The binder covers a patch of a Clostridium phage head closure protein where exposed strands, rich in aromatic and amide side chains, lie beside a helix and an acidic loop. It is a nanobody, numbered sequentially along its chain, as is the target. Structures and binding verdicts alike come from computer modelling, not measurement.

Target sequence: MSISSSIINVGELKQLLELQRMEVTTDSSGFMEEELVTFAKCRCKVEFDDRLMREVFKDDGIDTTIVRIFTIRYVPNVTIKDRILFKGNVYEIYGFNNINEENRFLKIWARAIEQ

Starting nanobody: DVQLVESGGGLVNPGGSLRLSCAASGRTPSTYSMGWFRQAPGKEREFVVAILKGNLTFDAVSLEGRFTISRDNAKNTVYLQINSLRPEDTAVYYCASGRRHILFRAGQDEGPDYWGQGTLVTVSS

At the outset, the binder's CDR2 lies along target residues Y94 to N98 and against V56, while CDR3 reaches target D60, I80, E92 and Y94. Each variant is built on and compared with the best design so far, called the parent sequence.

What does R105T do in CDR3?

Result: The variant is expected to be a weaker binder and is dropped. Arginine rests on target I80 and forms a salt bridge with E92, whereas the threonine variant cannot be placed reliably. Threonine probably lacks the reach and charge this site suits.

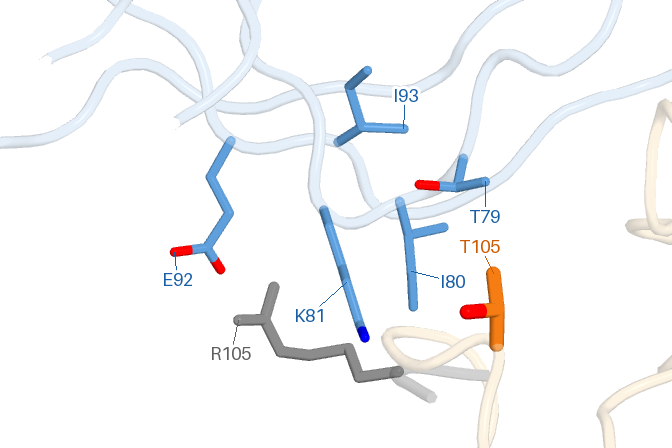
R105T overlaid on the parent pose near target I80 and E92, with the old side chain gray, the new one orange and target residues blue. These views use one predicted model apiece and draw its polar contacts as dashes; some don't hold up in repeat predictions, and the text doesn't count them.

How does D59I fare in CDR2?

Result: It is predicted to be severely damaging. The aspartate pairs its backbone with target F96 and hydrogen bonds to the backbone of N98. With isoleucine the docking becomes uncertain, perhaps because a branched hydrocarbon suits this polar strand edge poorly.

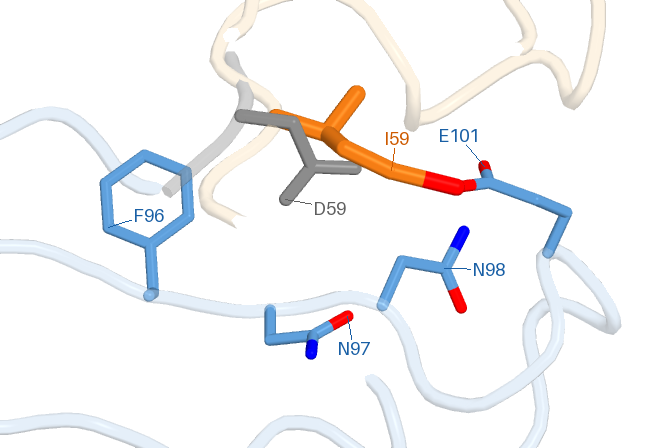
D59I beside target F96, N97, N98 and E101.

What follows from R105K/A106G in CDR3?

Result: The pair comes out far behind in the prediction, with no dependable pose. In the parent sequence, R105 engages target I80 and E92, and A106 grazes I80 and K81. Lysine keeps the charge and glycine may loosen the loop, but their effects cannot be separated here.

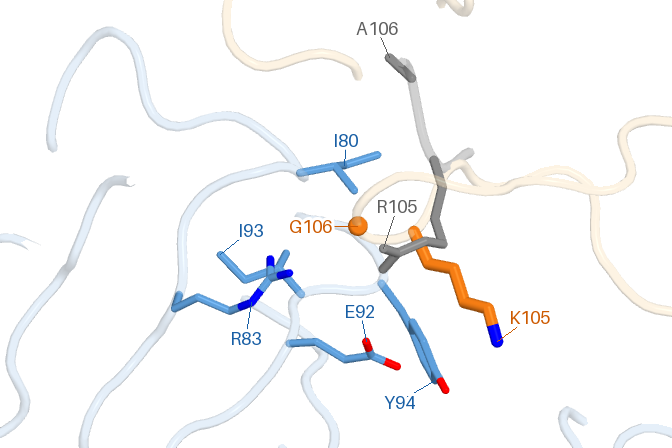
R105K/A106G near target I80, E92 and Y94.

And K53R/R100K, which edits both loops?

Result: This variant is predicted to bind better and becomes the parent sequence. Lysine 53 only brushes target E55 and V56, while arginine lies against K58 and hydrogen bonds to its backbone. Position 100 loosens its contact with target D60. Arginine's broader hydrogen-bonding tip may explain the gain, though neither edit is tested alone here.

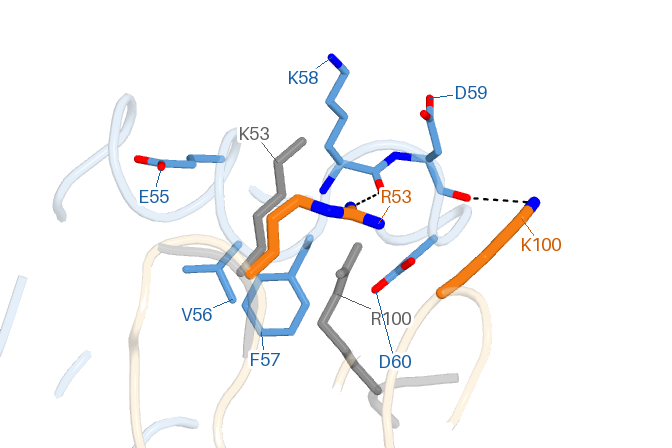
K53R/R100K with target E55, V56, K58, D59 and D60.

What happens with G54V/G107F?

Result: Predicted binding is about the same, so neither edit is kept. Valine in CDR2, like glycine, hardly meets the target helix around E55. F107 in CDR3 makes a new contact with target Y94, without an evident net benefit.

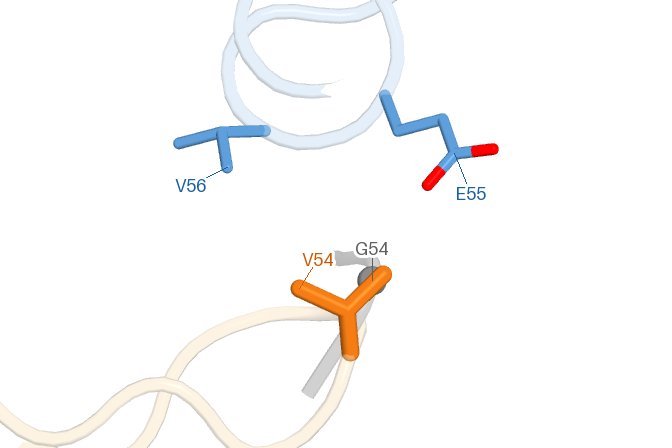
G54V next to target E55 and V56.

How does H101S change the picture in CDR3?

Result: It is predicted to be advantageous and is carried forward. Histidine leans on target D60. Serine nestles against V56 and F57, hydrogen bonds to the V56 backbone and uses its own backbone to bond with D60. A small polar side chain seems to let the loop settle closer.

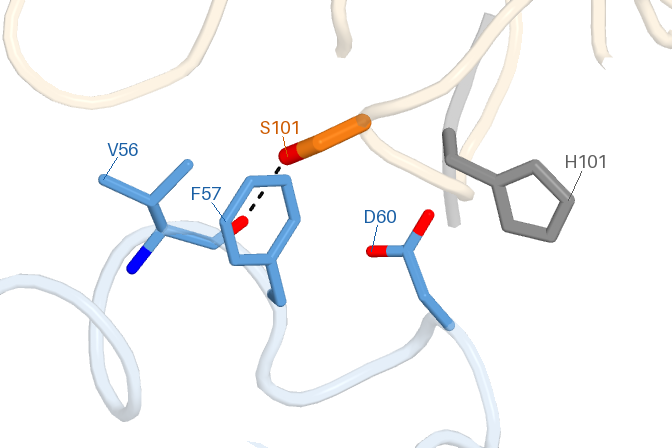
H101S among target V56, F57 and D60.

What is the effect of G54L/I102L?

Result: The variant is expected to be a stronger binder and takes over as the parent sequence. L54 reaches target L52 and E55, where glycine made no lasting contact. L102 keeps isoleucine's contacts with target D60 and Y94 and adds F57 and I62. Both plausibly bury more nonpolar surface, so the credit stays with the pair.

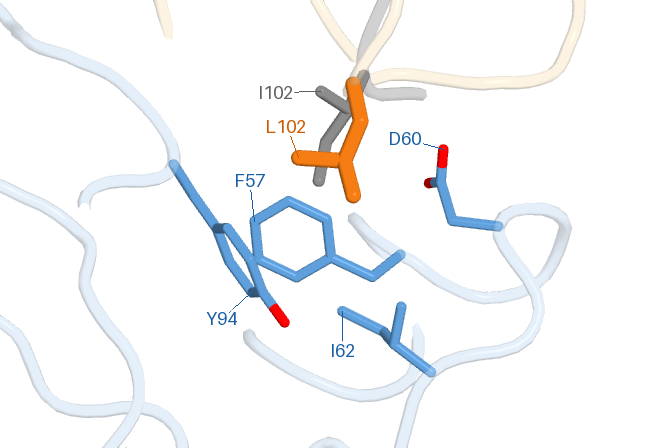
I102L with target F57, D60, I62 and Y94.

Where does A106S/G111A in CDR3 lead?

Result: The pair is predicted to be tolerated, with little change, and is not adopted. Position 106 trades a glancing touch on target I80 for contact with K81. Position 111 stays clear of the target either way.

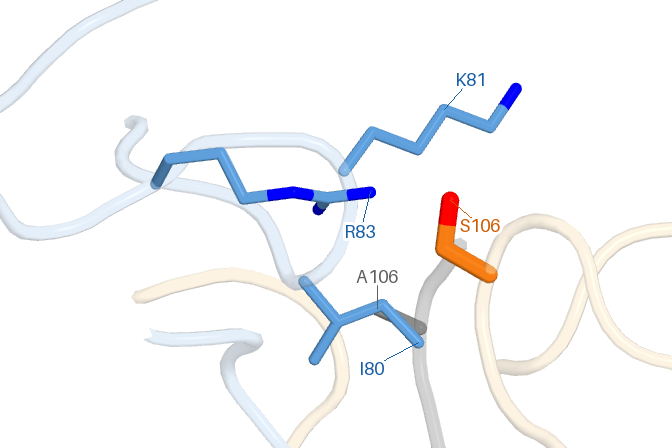
A106S near target I80, K81 and R83, with the parent overlaid on the new pose.

What about R53N/L102Y?

Result: It is predicted to bind worse, and the binder shifts. R53 spans target E55, V56 and K58 and forms a salt bridge with target D59. Asparagine bonds to the E55 backbone and touches V56 but loses that bridge. Y102 gives up all of leucine's steady contacts, perhaps because its ring fits poorly. Either edit could be responsible.

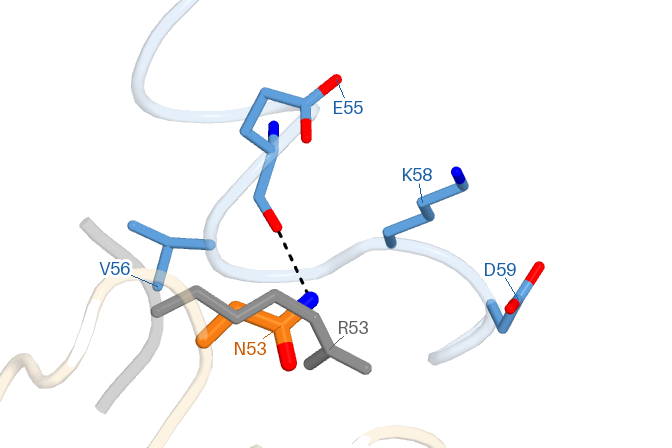
R53N beside target E55, V56, K58 and D59.

What does F58Y do in CDR2?

Result: The prediction puts it far behind. Phenylalanine sits among target F57, Y94, G95 and W109. Tyrosine keeps only G95 of these and lies toward I80 and F96, while binder T57 loses its hydrogen bonds to target N97. This aromatic pocket apparently has no good place for a hydroxyl.

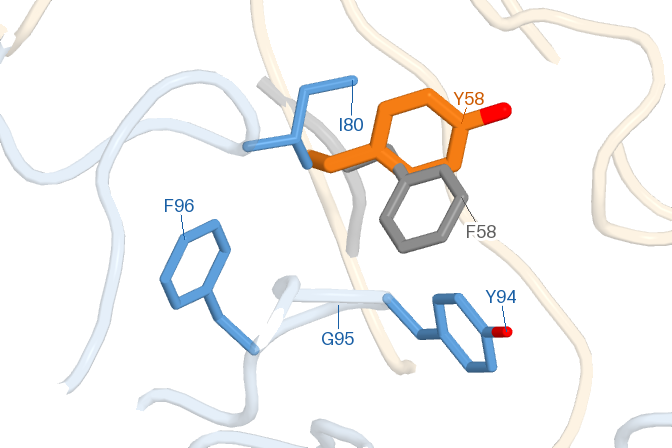
F58Y with target I80, Y94, G95 and F96, with the parent overlaid on the new pose.

How does L54I/D59E fare, with both edits in CDR2?

Result: This variant is expected to be a much weaker binder. I54 keeps target E55 but loses L52. E59 still bonds to target F96 and N98 but lets go of N97, and binder F58 slips off target F57 and Y94. The longer acid may push CDR2 out of position, although isoleucine could contribute.

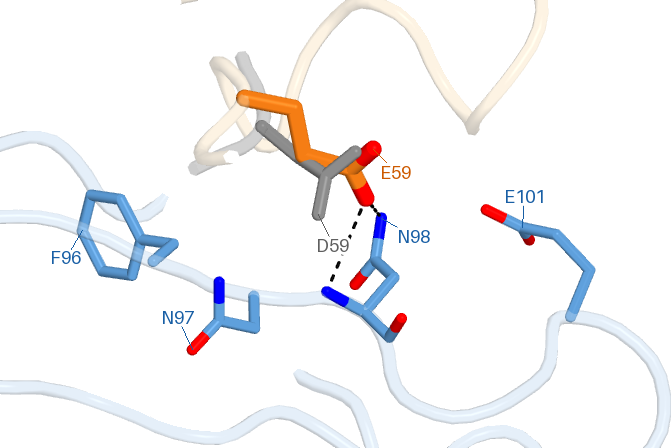
D59E along target F96, N97, N98 and E101.

What does A106S do alone?

Result: It comes out level in the prediction and is left aside. Alanine skims target I80 and serine makes no lasting contact, suggesting that this position is peripheral.

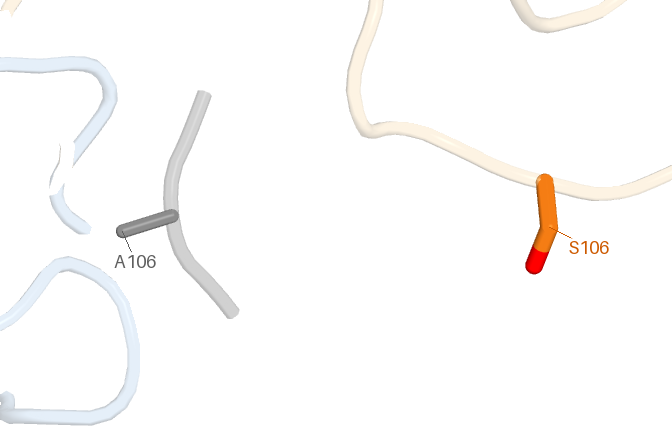
A106S, with the parent overlaid on the new pose and no target residue near enough to draw.

And K100R alone?

Result: Predicted binding hardly changes, and lysine stays. Both long, positive side chains rest on target D60. This suggests that K53R supplied the earlier gain of K53R/R100K, though the surrounding sequence now differs.

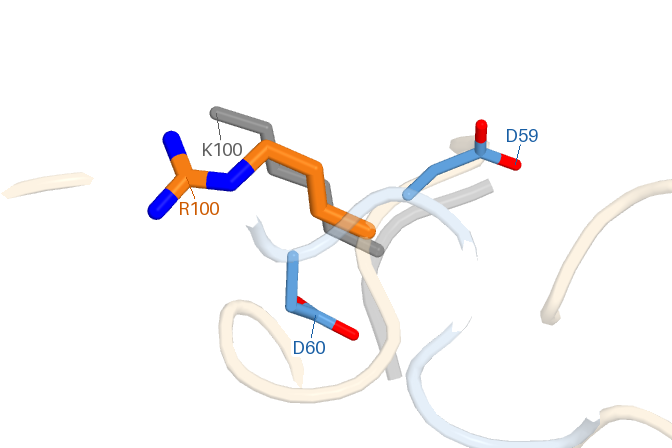
K100R beside target D59 and D60.

What comes of K100R/R105K?

Result: The pair is predicted to be tolerated, without a gain, so the parent sequence stands. Position 100 still meets target D60. In this parent, R105 touches target I80 and bonds to the Y94 backbone. Lysine instead forms a salt bridge with E92, though close to the like charge of target R111. The earlier setback with R105K/A106G may therefore reflect the glycine or the different background.

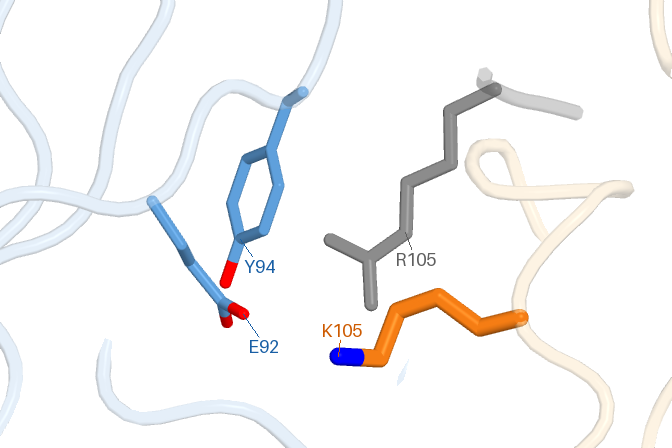
R105K near target E92 and Y94, with the parent overlaid on the new pose.

How does R53G affect the design?

Result: It is predicted to be highly damaging, and the model finds no trustworthy arrangement. Glycine has no side chain to replace arginine's contacts with target E55, V56 and K58 or its salt bridge to target D59. It may also make CDR2 more flexible.

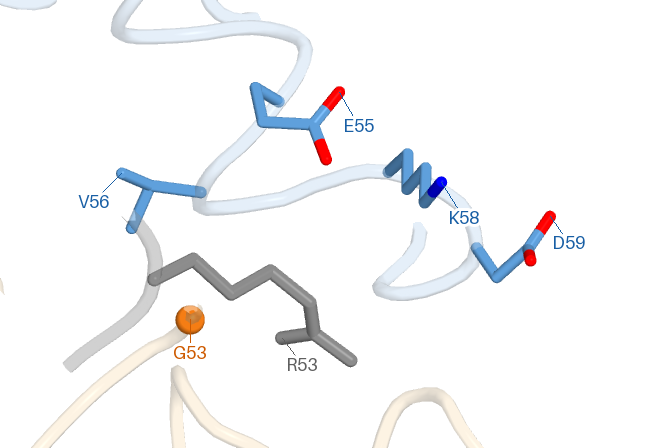
R53G with target E55, V56, K58 and D59.

What happens with F58S?

Result: The variant is predicted to bind far worse, and its pose moves. Serine touches only target I80, abandoning the pocket by F57, Y94, G95 and W109, and binder T57 again loses its bonds to target N97. Together with F58Y, this suggests that the pocket needs a sizeable, wholly nonpolar side chain.

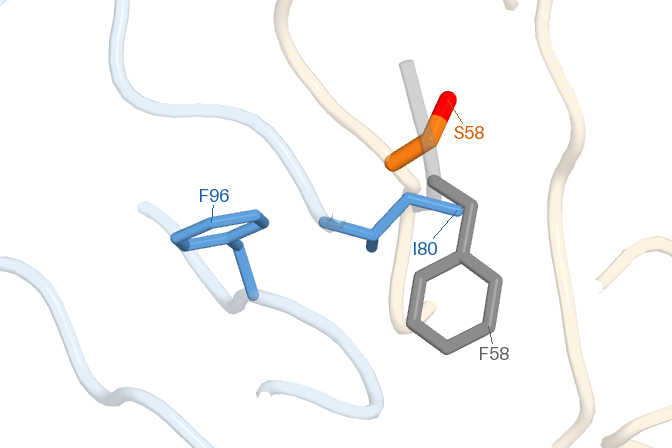
F58S near target I80 and F96, with the parent overlaid on the new pose.

What is the effect of L102M/R105P in CDR3?

Result: It falls well behind in the prediction. Methionine holds none of leucine's contacts with target F57, D60, I62 and Y94. Proline touches target E92 and Y94 but lacks arginine's charge and its hydrogen bond to the Y94 backbone. Its rigid ring may also reshape the loop, though the two edits are not tested apart.

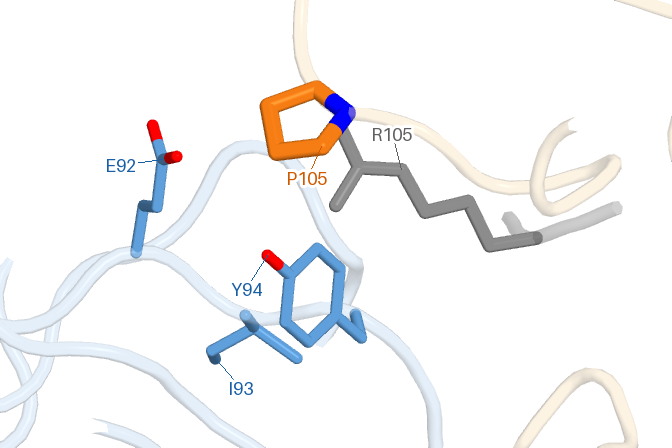
R105P by target E92, I93 and Y94, with the parent overlaid on the new pose.

The best design overall carries K53R/G54L/R100K/H101S/I102L. It is predicted to bind far better than the starting nanobody, with a confidently modelled interface.

Final sequence: DVQLVESGGGLVNPGGSLRLSCAASGRTPSTYSMGWFRQAPGKEREFVVAILRLNLTFDAVSLEGRFTISRDNAKNTVYLQINSLRPEDTAVYYCASGRKSLLFRAGQDEGPDYWGQGTLVTVSS

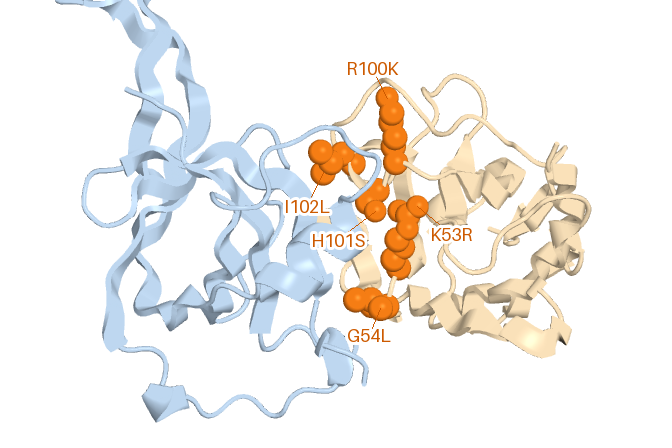
The final complex, with the target pale blue, the binder pale orange and side chains that differ from the start as orange spheres.

Against this target, the predictions favor a CDR2 fitted closely to the exposed strand. That means phenylalanine at binder position 58 for the aromatic pocket, and a short aspartate at 59 bonding along target F96 to N98. Binder L56, T57 and framework V61 also carry contacts, but are never varied.

Along the target's helix and acidic loop, the predictions favor arginine at binder position 53, a small polar serine at 101, and leucines at 54 and 102, supported as a pair. Either lysine or arginine serves at 100, and 105 does best with a long, positive side chain. Positions 106, 107 and 111 show no predicted gain from the edits tried.

The edits to avoid on these predictions are tyrosine or serine at 58, isoleucine at 59, glycine at 53 and threonine at 105. N53, I54, E59, Y102, M102, P105 and G106 also warrant caution, though each appears only in a pair that falls behind.